User: The target is the Colicin D immunity protein domain-containing protein from Haloarcula.

Target sequence: MKAVQRANKYLDLIRSYTDGEIEASEFMHTYLTEFKEDYHDVAPDEPYEVLEPLFFACDVYCDDPELRGKHDIGKRQFFKEAAYARRRLEEMLNEMEESGSNE

Starting minibinder: SIPIFTEPKDFRHFLKLLSEKLRAARRNYKVGDPKREQIVQDVMQQIKESFKASKLNEAQRREVRDFIIFVMIIALKMLQVPKAVTKQFIRDLQ

The predicted pose of the binder on its target:
Amino acid sequence: MKAVQRANKYLDLIRSYTDGEIEASEFMHTYLTEFKEDYHDVAPDEPYEVLEPLFFACDVYCDDPELRGKHDIGKRQFFKEAAYARRRLEEMLNEMEESGSNE
Amino acid sequence: SIPIFTEPKDFRHFLKLLSEKLRAARRNYKVGDPKREQIVQDVMQQIKESFKASKLNEAQRREVRDFIIFVMIIALKMLQVPKAVTKQFIRDLQ
């Protein structure tokens, strides 16, 4: 999978969450599954720098405040992490378009 | 100064912090820079020592080891660490 294709795939997934089309739990599970599959025994590409931080946010997302440990994050912070990744991917794709490497 | 972890989640958080250092090292230093090499070696050593010192049961150790290997193979490739060094790091996690 090429870097532009991967960036677009994750941008679509993240947008589905930040636009309210899927819930945080569904997004978290889908993201974790796809990230592990995409990067299993694969050379990292440009999107990896954006995607890895969000992967870790998924790992520590805990919706239940009574089960939440000291490093866990709740739904509000999780949304902020997803929104940040969305912005960074949008910037990355814009830069790729300006360079003419991939439309 | 080596943290001792009794829960896989705390180890994964530690790895998150170390991974942030590796990404910063890639941005801040060129391949071959002694500072970048030192950061990479320090991170690998901290992971190995913390994993060895951890108070995890066998299932937890397998879970954490697999997580470390997944994240670190990608991160070390990103930093253009030689494959032999990466393979030795993985062997040291046994």

Advisor: All structures and binding changes here are computed predictions for each variant, not measurements.

User: Binder L15 grazes target F56, while S19 rests on that ring and hydrogen-bonds to target E52. Does the L15S, S19P variant enhance binding?

Advisor: No, predicted binding falls sharply, and no reliable pose emerges. Proline probably disrupts binder helix 1, though serine may contribute. The starting design remains the template.

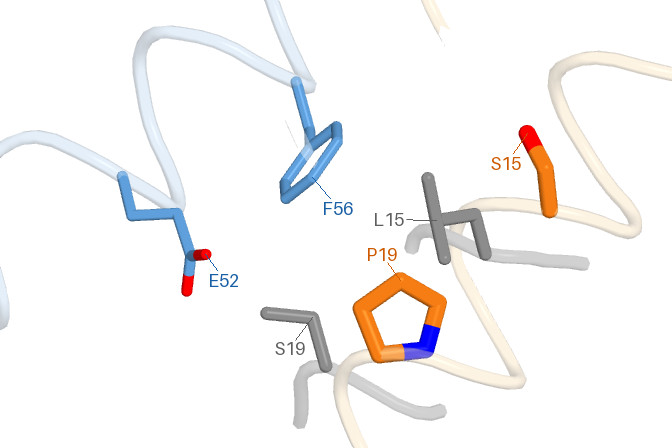
L15S and S19P near target E52 and F56, with old side chains gray, new ones orange and target residues blue. Dashes in these pictures mark polar contacts in a single prediction; the text follows the consensus of the predictions, so the two can differ.

User: Binder I74 sits against target Y39, P44 and Y48. With I74R, plus S19V at the contact with target E52 and F56, does the variant bind more tightly?

Advisor: No; predicted binding is weaker and the pose uncertain. Valine cannot make serine's hydrogen bond, and arginine brings charge to a largely nonpolar patch; either could hurt.

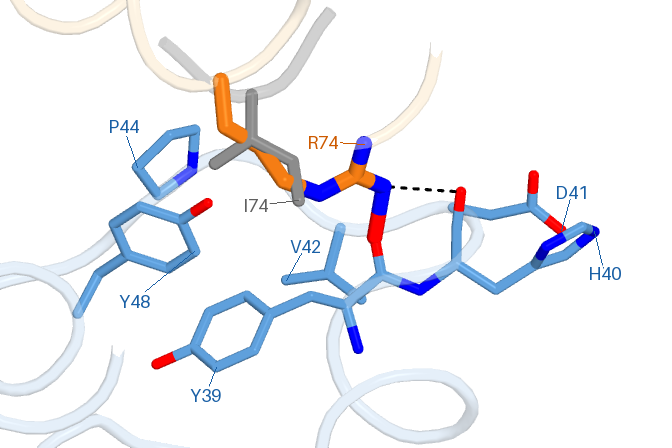
I74R near target Y39, P44 and Y48.

User: Binder H13 contacts and hydrogen-bonds to target H71. Is binding preserved with H13Y plus I74L, at the target's Y39, P44 and Y48 patch?

Advisor: Preserved and greatly improved in the prediction, so this becomes the template. Y13 lies against target H71 without the hydrogen bond, L74 keeps isoleucine's partners, and binder R23 stops packing against target E49. The larger ring or leucine's shape may fit better, but neither is tested alone.

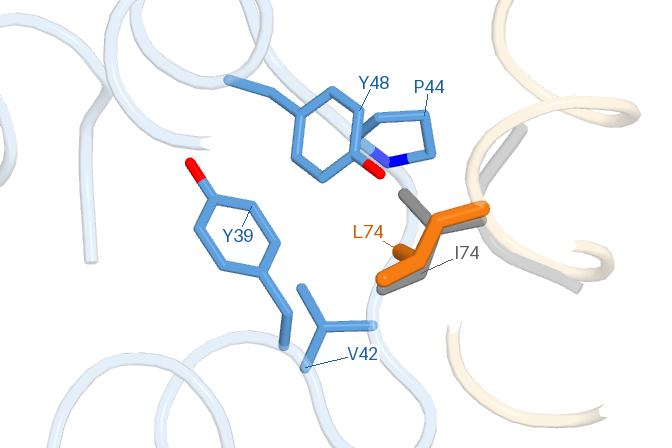
I74L beside target Y39, P44 and Y48.

User: Binder K9 forms a salt bridge with target D72, and binder M78 touches target P44 and Y48. Would K9N with M78L make binding worse or better?

Advisor: Much worse, as modelled, with no dependable pose. Losing the charge pair is a plausible cause, although leucine may share the blame.

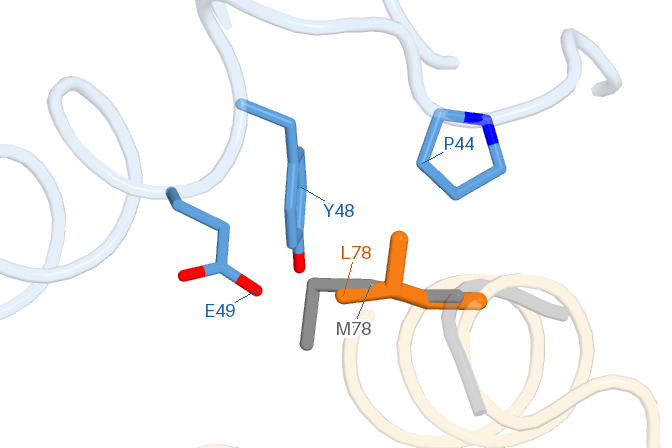
M78L near target P44, Y48 and E49.

User: Binder R27 only brushes target E49, while binder L74 meets target Y39, P44 and Y48. Does R27Y with L74W enhance binding?

Advisor: No, it greatly reduces predicted binding, and the placement becomes unreliable. Tryptophan may be too bulky, or removing a positive charge near target E49 may hurt.

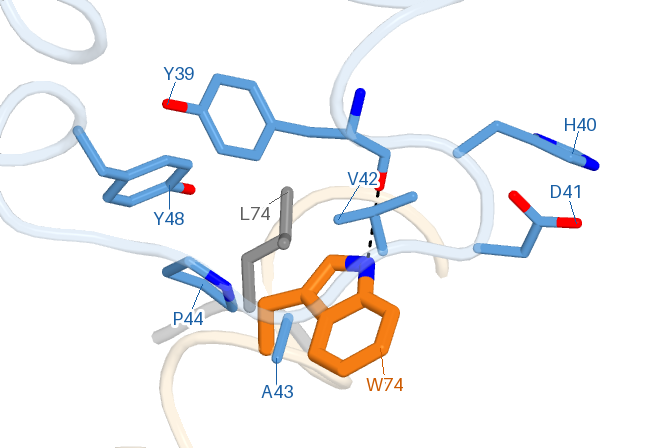
L74W among target Y39, P44 and Y48.

User: Binder F70 nestles among target F35, K36, Y39 and F55. Does F70H bind more tightly than the template?

Advisor: No; computed binding is far weaker, without a trustworthy pose. This aromatic pocket probably suits a nonpolar ring better than the smaller, more polar histidine.

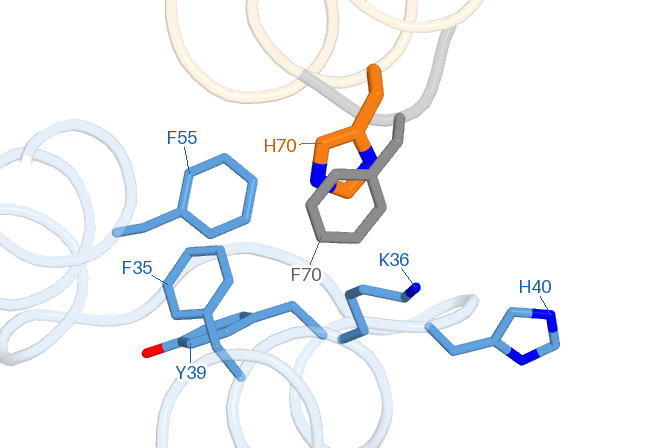
F70H among target F35, K36, Y39 and F55.

User: Binder R12 lies against target D59 in a salt bridge. Is binding preserved in R12F?

Advisor: No, it's predicted to drop steeply, and no clear pose remains. Phenylalanine cannot pair with the carboxylate, suggesting that this bridge matters.

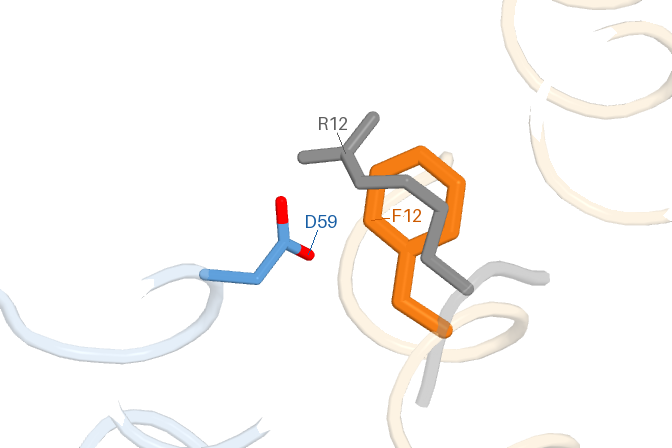
R12F beside target D59.

User: Binder L15 skims target F56; binder R23 pairs with target E52 and touches P53. Would L15Y with R23Y make binding worse or better?

Advisor: Far worse in the prediction, with the docking unresolved. The lost salt bridge or crowding from either new ring could be responsible.

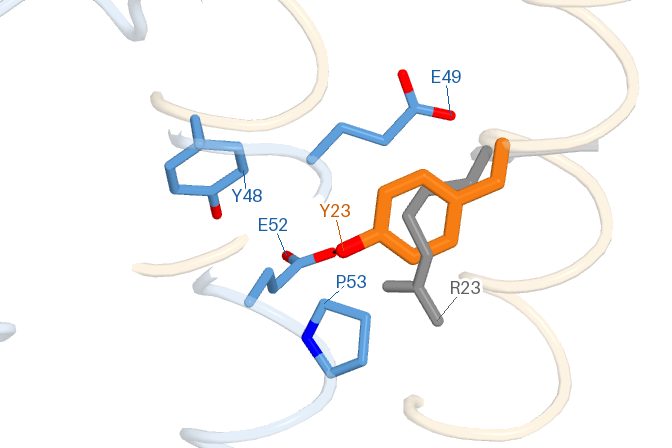
R23Y near target E49, E52 and P53.

User: Binder K16 leans on target F56. Does K16L enhance binding?

Advisor: No, modelled binding is much reduced, with no convincing pose. Lysine's long chain may cover the ring while its charge complements the acidic surroundings, a combination leucine lacks.

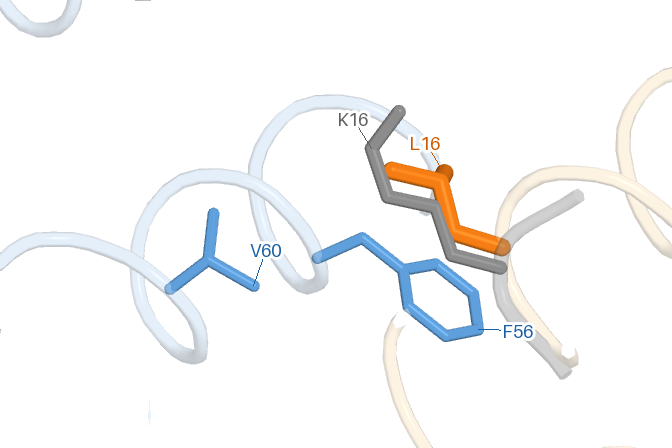
K16L near target F56 and V60.

User: R27Y alters the light contact with target E49, and L74I restores isoleucine against target Y39, P44 and Y48. Does this pair bind more tightly?

Advisor: No; binding is predicted to be far weaker. I74 keeps the same partners, Y27 makes no lasting contact, and binder R23 gains a salt bridge to target E49. These contacts don't explain the drop.

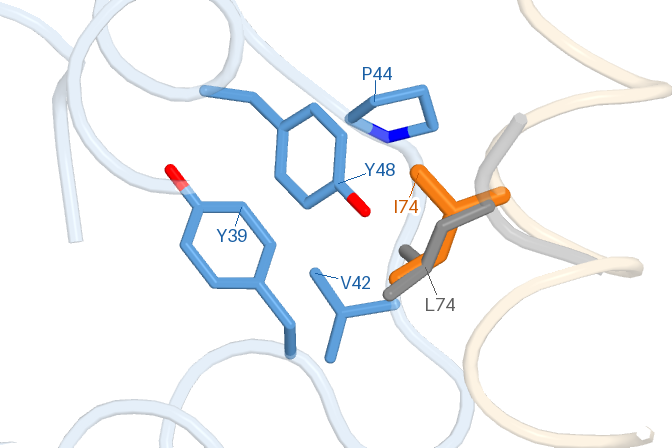
L74I beside target Y39, P44 and Y48.

User: Binder L18, in helix 1, and K35, in helix 2, have no consistent target contact. Is binding preserved with L18K and K35E?

Advisor: Preserved and improved, according to the prediction, and both join the template. Neither new residue steadily touches the target, so contacts leave the gain unexplained.

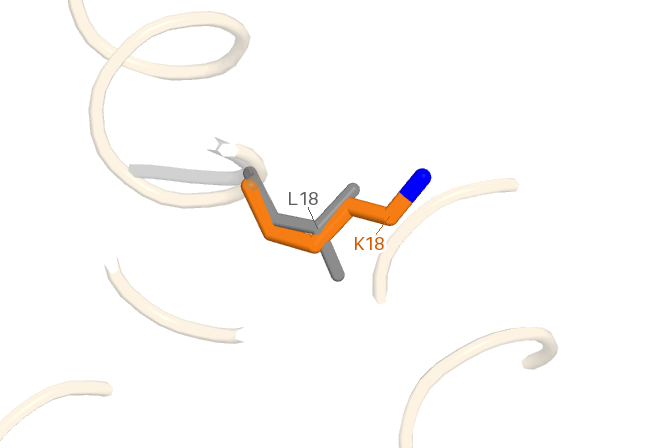
L18K, with no target residue close enough to draw.

User: Binder K9 pairs with target D72, and binder K16 rests on target F56. Would K9H with K16I make binding worse or better?

Advisor: Much worse, as computed, with no settled pose. Replacing both lysines probably weakens attraction to this acidic surface, consistent with the earlier substitutions at these positions.

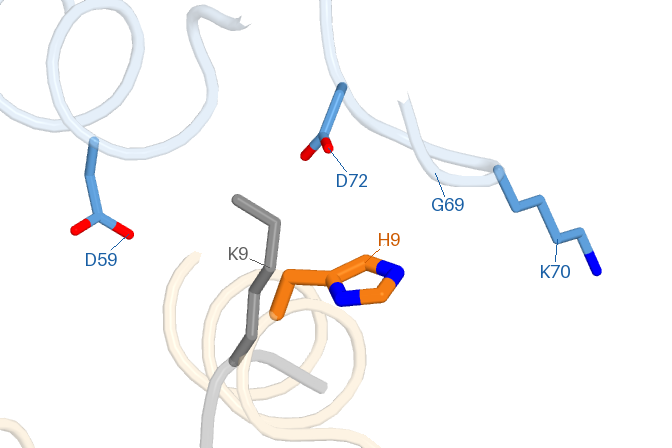
K9H near target D59, G69 and D72.

User: Binder M78, in helix 3, contacts target P44 and Y48. Does M78N enhance binding?

Advisor: Yes, it enhances predicted binding and enters the template. N78 retains both contacts and adds a hydrogen bond to target E49, the likely source of the gain.

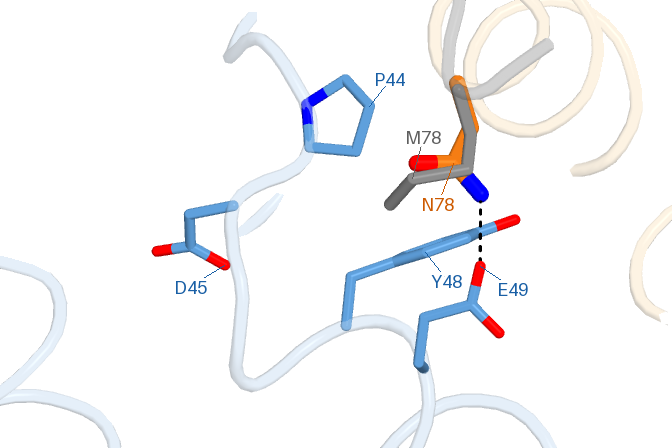
M78N beside target P44, Y48 and E49.

User: Binder F70 occupies the target's F35, K36, Y39 and F55 pocket, and binder A75 just reaches target Y48. Does F70L with A75R bind more tightly?

Advisor: No; predicted binding is weaker. L70 keeps only target K36 and F55. R75 contacts and hydrogen-bonds to target Y48 and forms salt bridges with E49 and E52. Binder L74 picks up target F35, while binder R23 loses target P53. Poorer filling of the pocket may outweigh the new polar contacts, though the substitutions aren't separated.

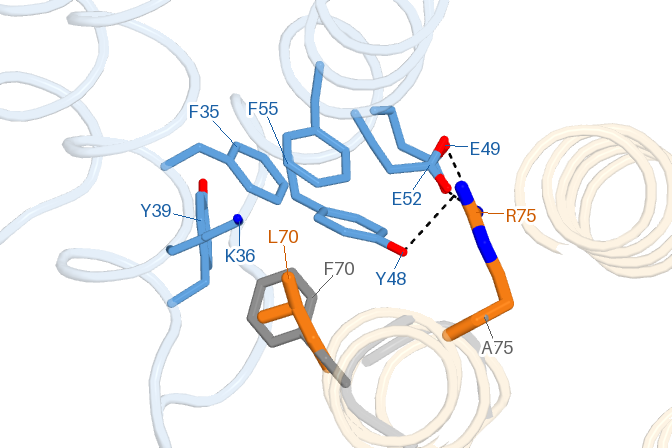
F70L and A75R with target F35, Y39, Y48, E49, E52 and F55.

User: Binder R12 bridges to target D59; binder R23 bridges to target E52 and touches E49 and P53. Is binding preserved with R12K and R23E?

Advisor: No, it's heavily reduced in the prediction, and the pose is doubtful. E23 likely repels the target's glutamates, and lysine may not reproduce arginine's reach.

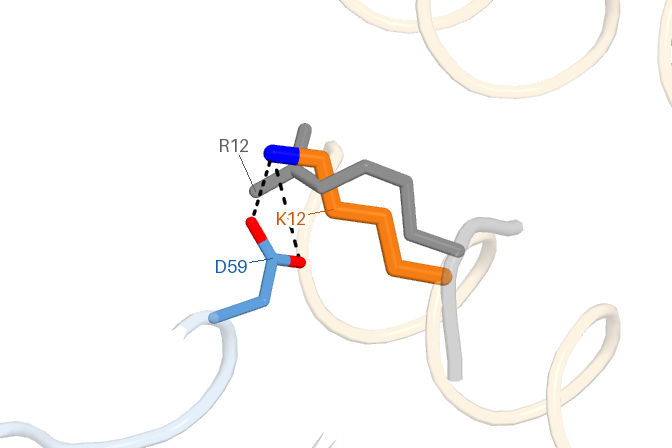
R12K beside target D59.

User: Binder F67 lies against target F55 and F56, and binder A75 grazes target Y48. Would F67R with A75G make binding worse or better?

Advisor: Worse, as modelled. R67 keeps target F55 and pairs with D59, but loses F56 and approaches the positive K36. G75 still grazes target Y48. Binder L74 gains contact with target P44, while binder R26 loses its bridge to target E49. Lost aromatic packing, charge repulsion or glycine loosening the helix could each contribute.

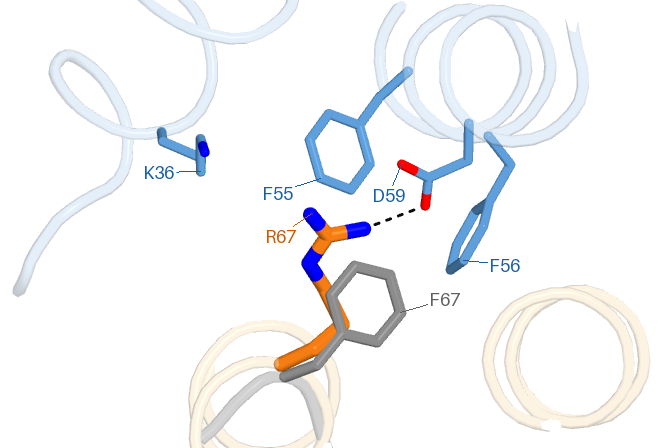
F67R among target K36, F55, F56 and D59.

User: Binder L74 now touches target Y39 and Y48; binder N78 touches target P44 and Y48 and hydrogen-bonds to E49. Does L74R with N78F enhance binding?

Advisor: No, it reduces predicted binding. R74 keeps both tyrosines and hydrogen-bonds to the target's Y39 backbone. F78 meets target P44, Y48 and E49 without a hydrogen bond. Binder R27 replaces R26 in bridging to target E49, binder R23 adds packing against target E52, and binder F70 loses target Y39. Losing asparagine's hydrogen bond or disturbing the aromatic pocket may outweigh the gains.

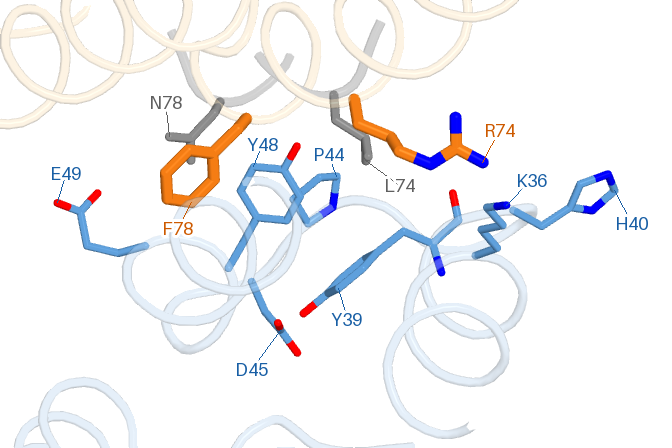
L74R and N78F near target Y39, P44, Y48 and E49.

User: Which design is best overall?

Advisor: The template carrying H13Y, L18K, K35E, I74L and M78N is predicted to bind far better than the start, with a confidently modelled interface.

Its sequence: SIPIFTEPKDFRYFLKLKSEKLRAARRNYKVGDPEREQIVQDVMQQIKESFKASKLNEAQRREVRDFIIFVMILALKNLQVPKAVTKQFIRDLQ

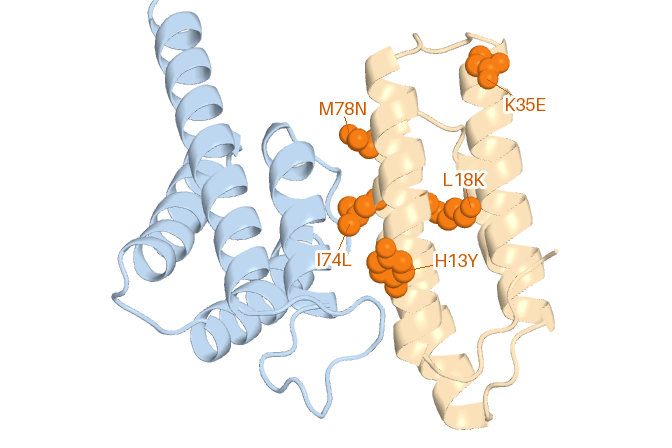
The final complex, with the target pale blue, the binder pale orange and side chains that differ from the start as orange spheres.

User: What does this target want from a binder?

Advisor: The predictions favor nonpolar packing from binder helix 3 and positive charges along helix 1.

On helix 3, F70 fills the target's F35, K36, Y39 and F55 pocket, binder F67 and V71 cover target F56, and binder L74 meets target Y39 and Y48. At binder position 78, asparagine is favored over methionine, probably for its hydrogen bond to target E49.

On helix 1, K9, R12, R23 and R26 pair with target D72, D59, E52 and E49, respectively. Binder K16 and the small, polar S19 rest on target F56, with the serine also bonding to target E52. Binder Y13 offers a ring to target H71, though its benefit isn't separated from that of L74.

The clearest substitutions to avoid are F70H, R12F and K16L, each very costly alone in the predictions. Paired substitutions also caution against proline or glycine in these helices, negative charge at binder position 23, tyrosine at 27, and bulky or charged residues at 74. Added salt bridges do not reliably make up for lost aromatic packing.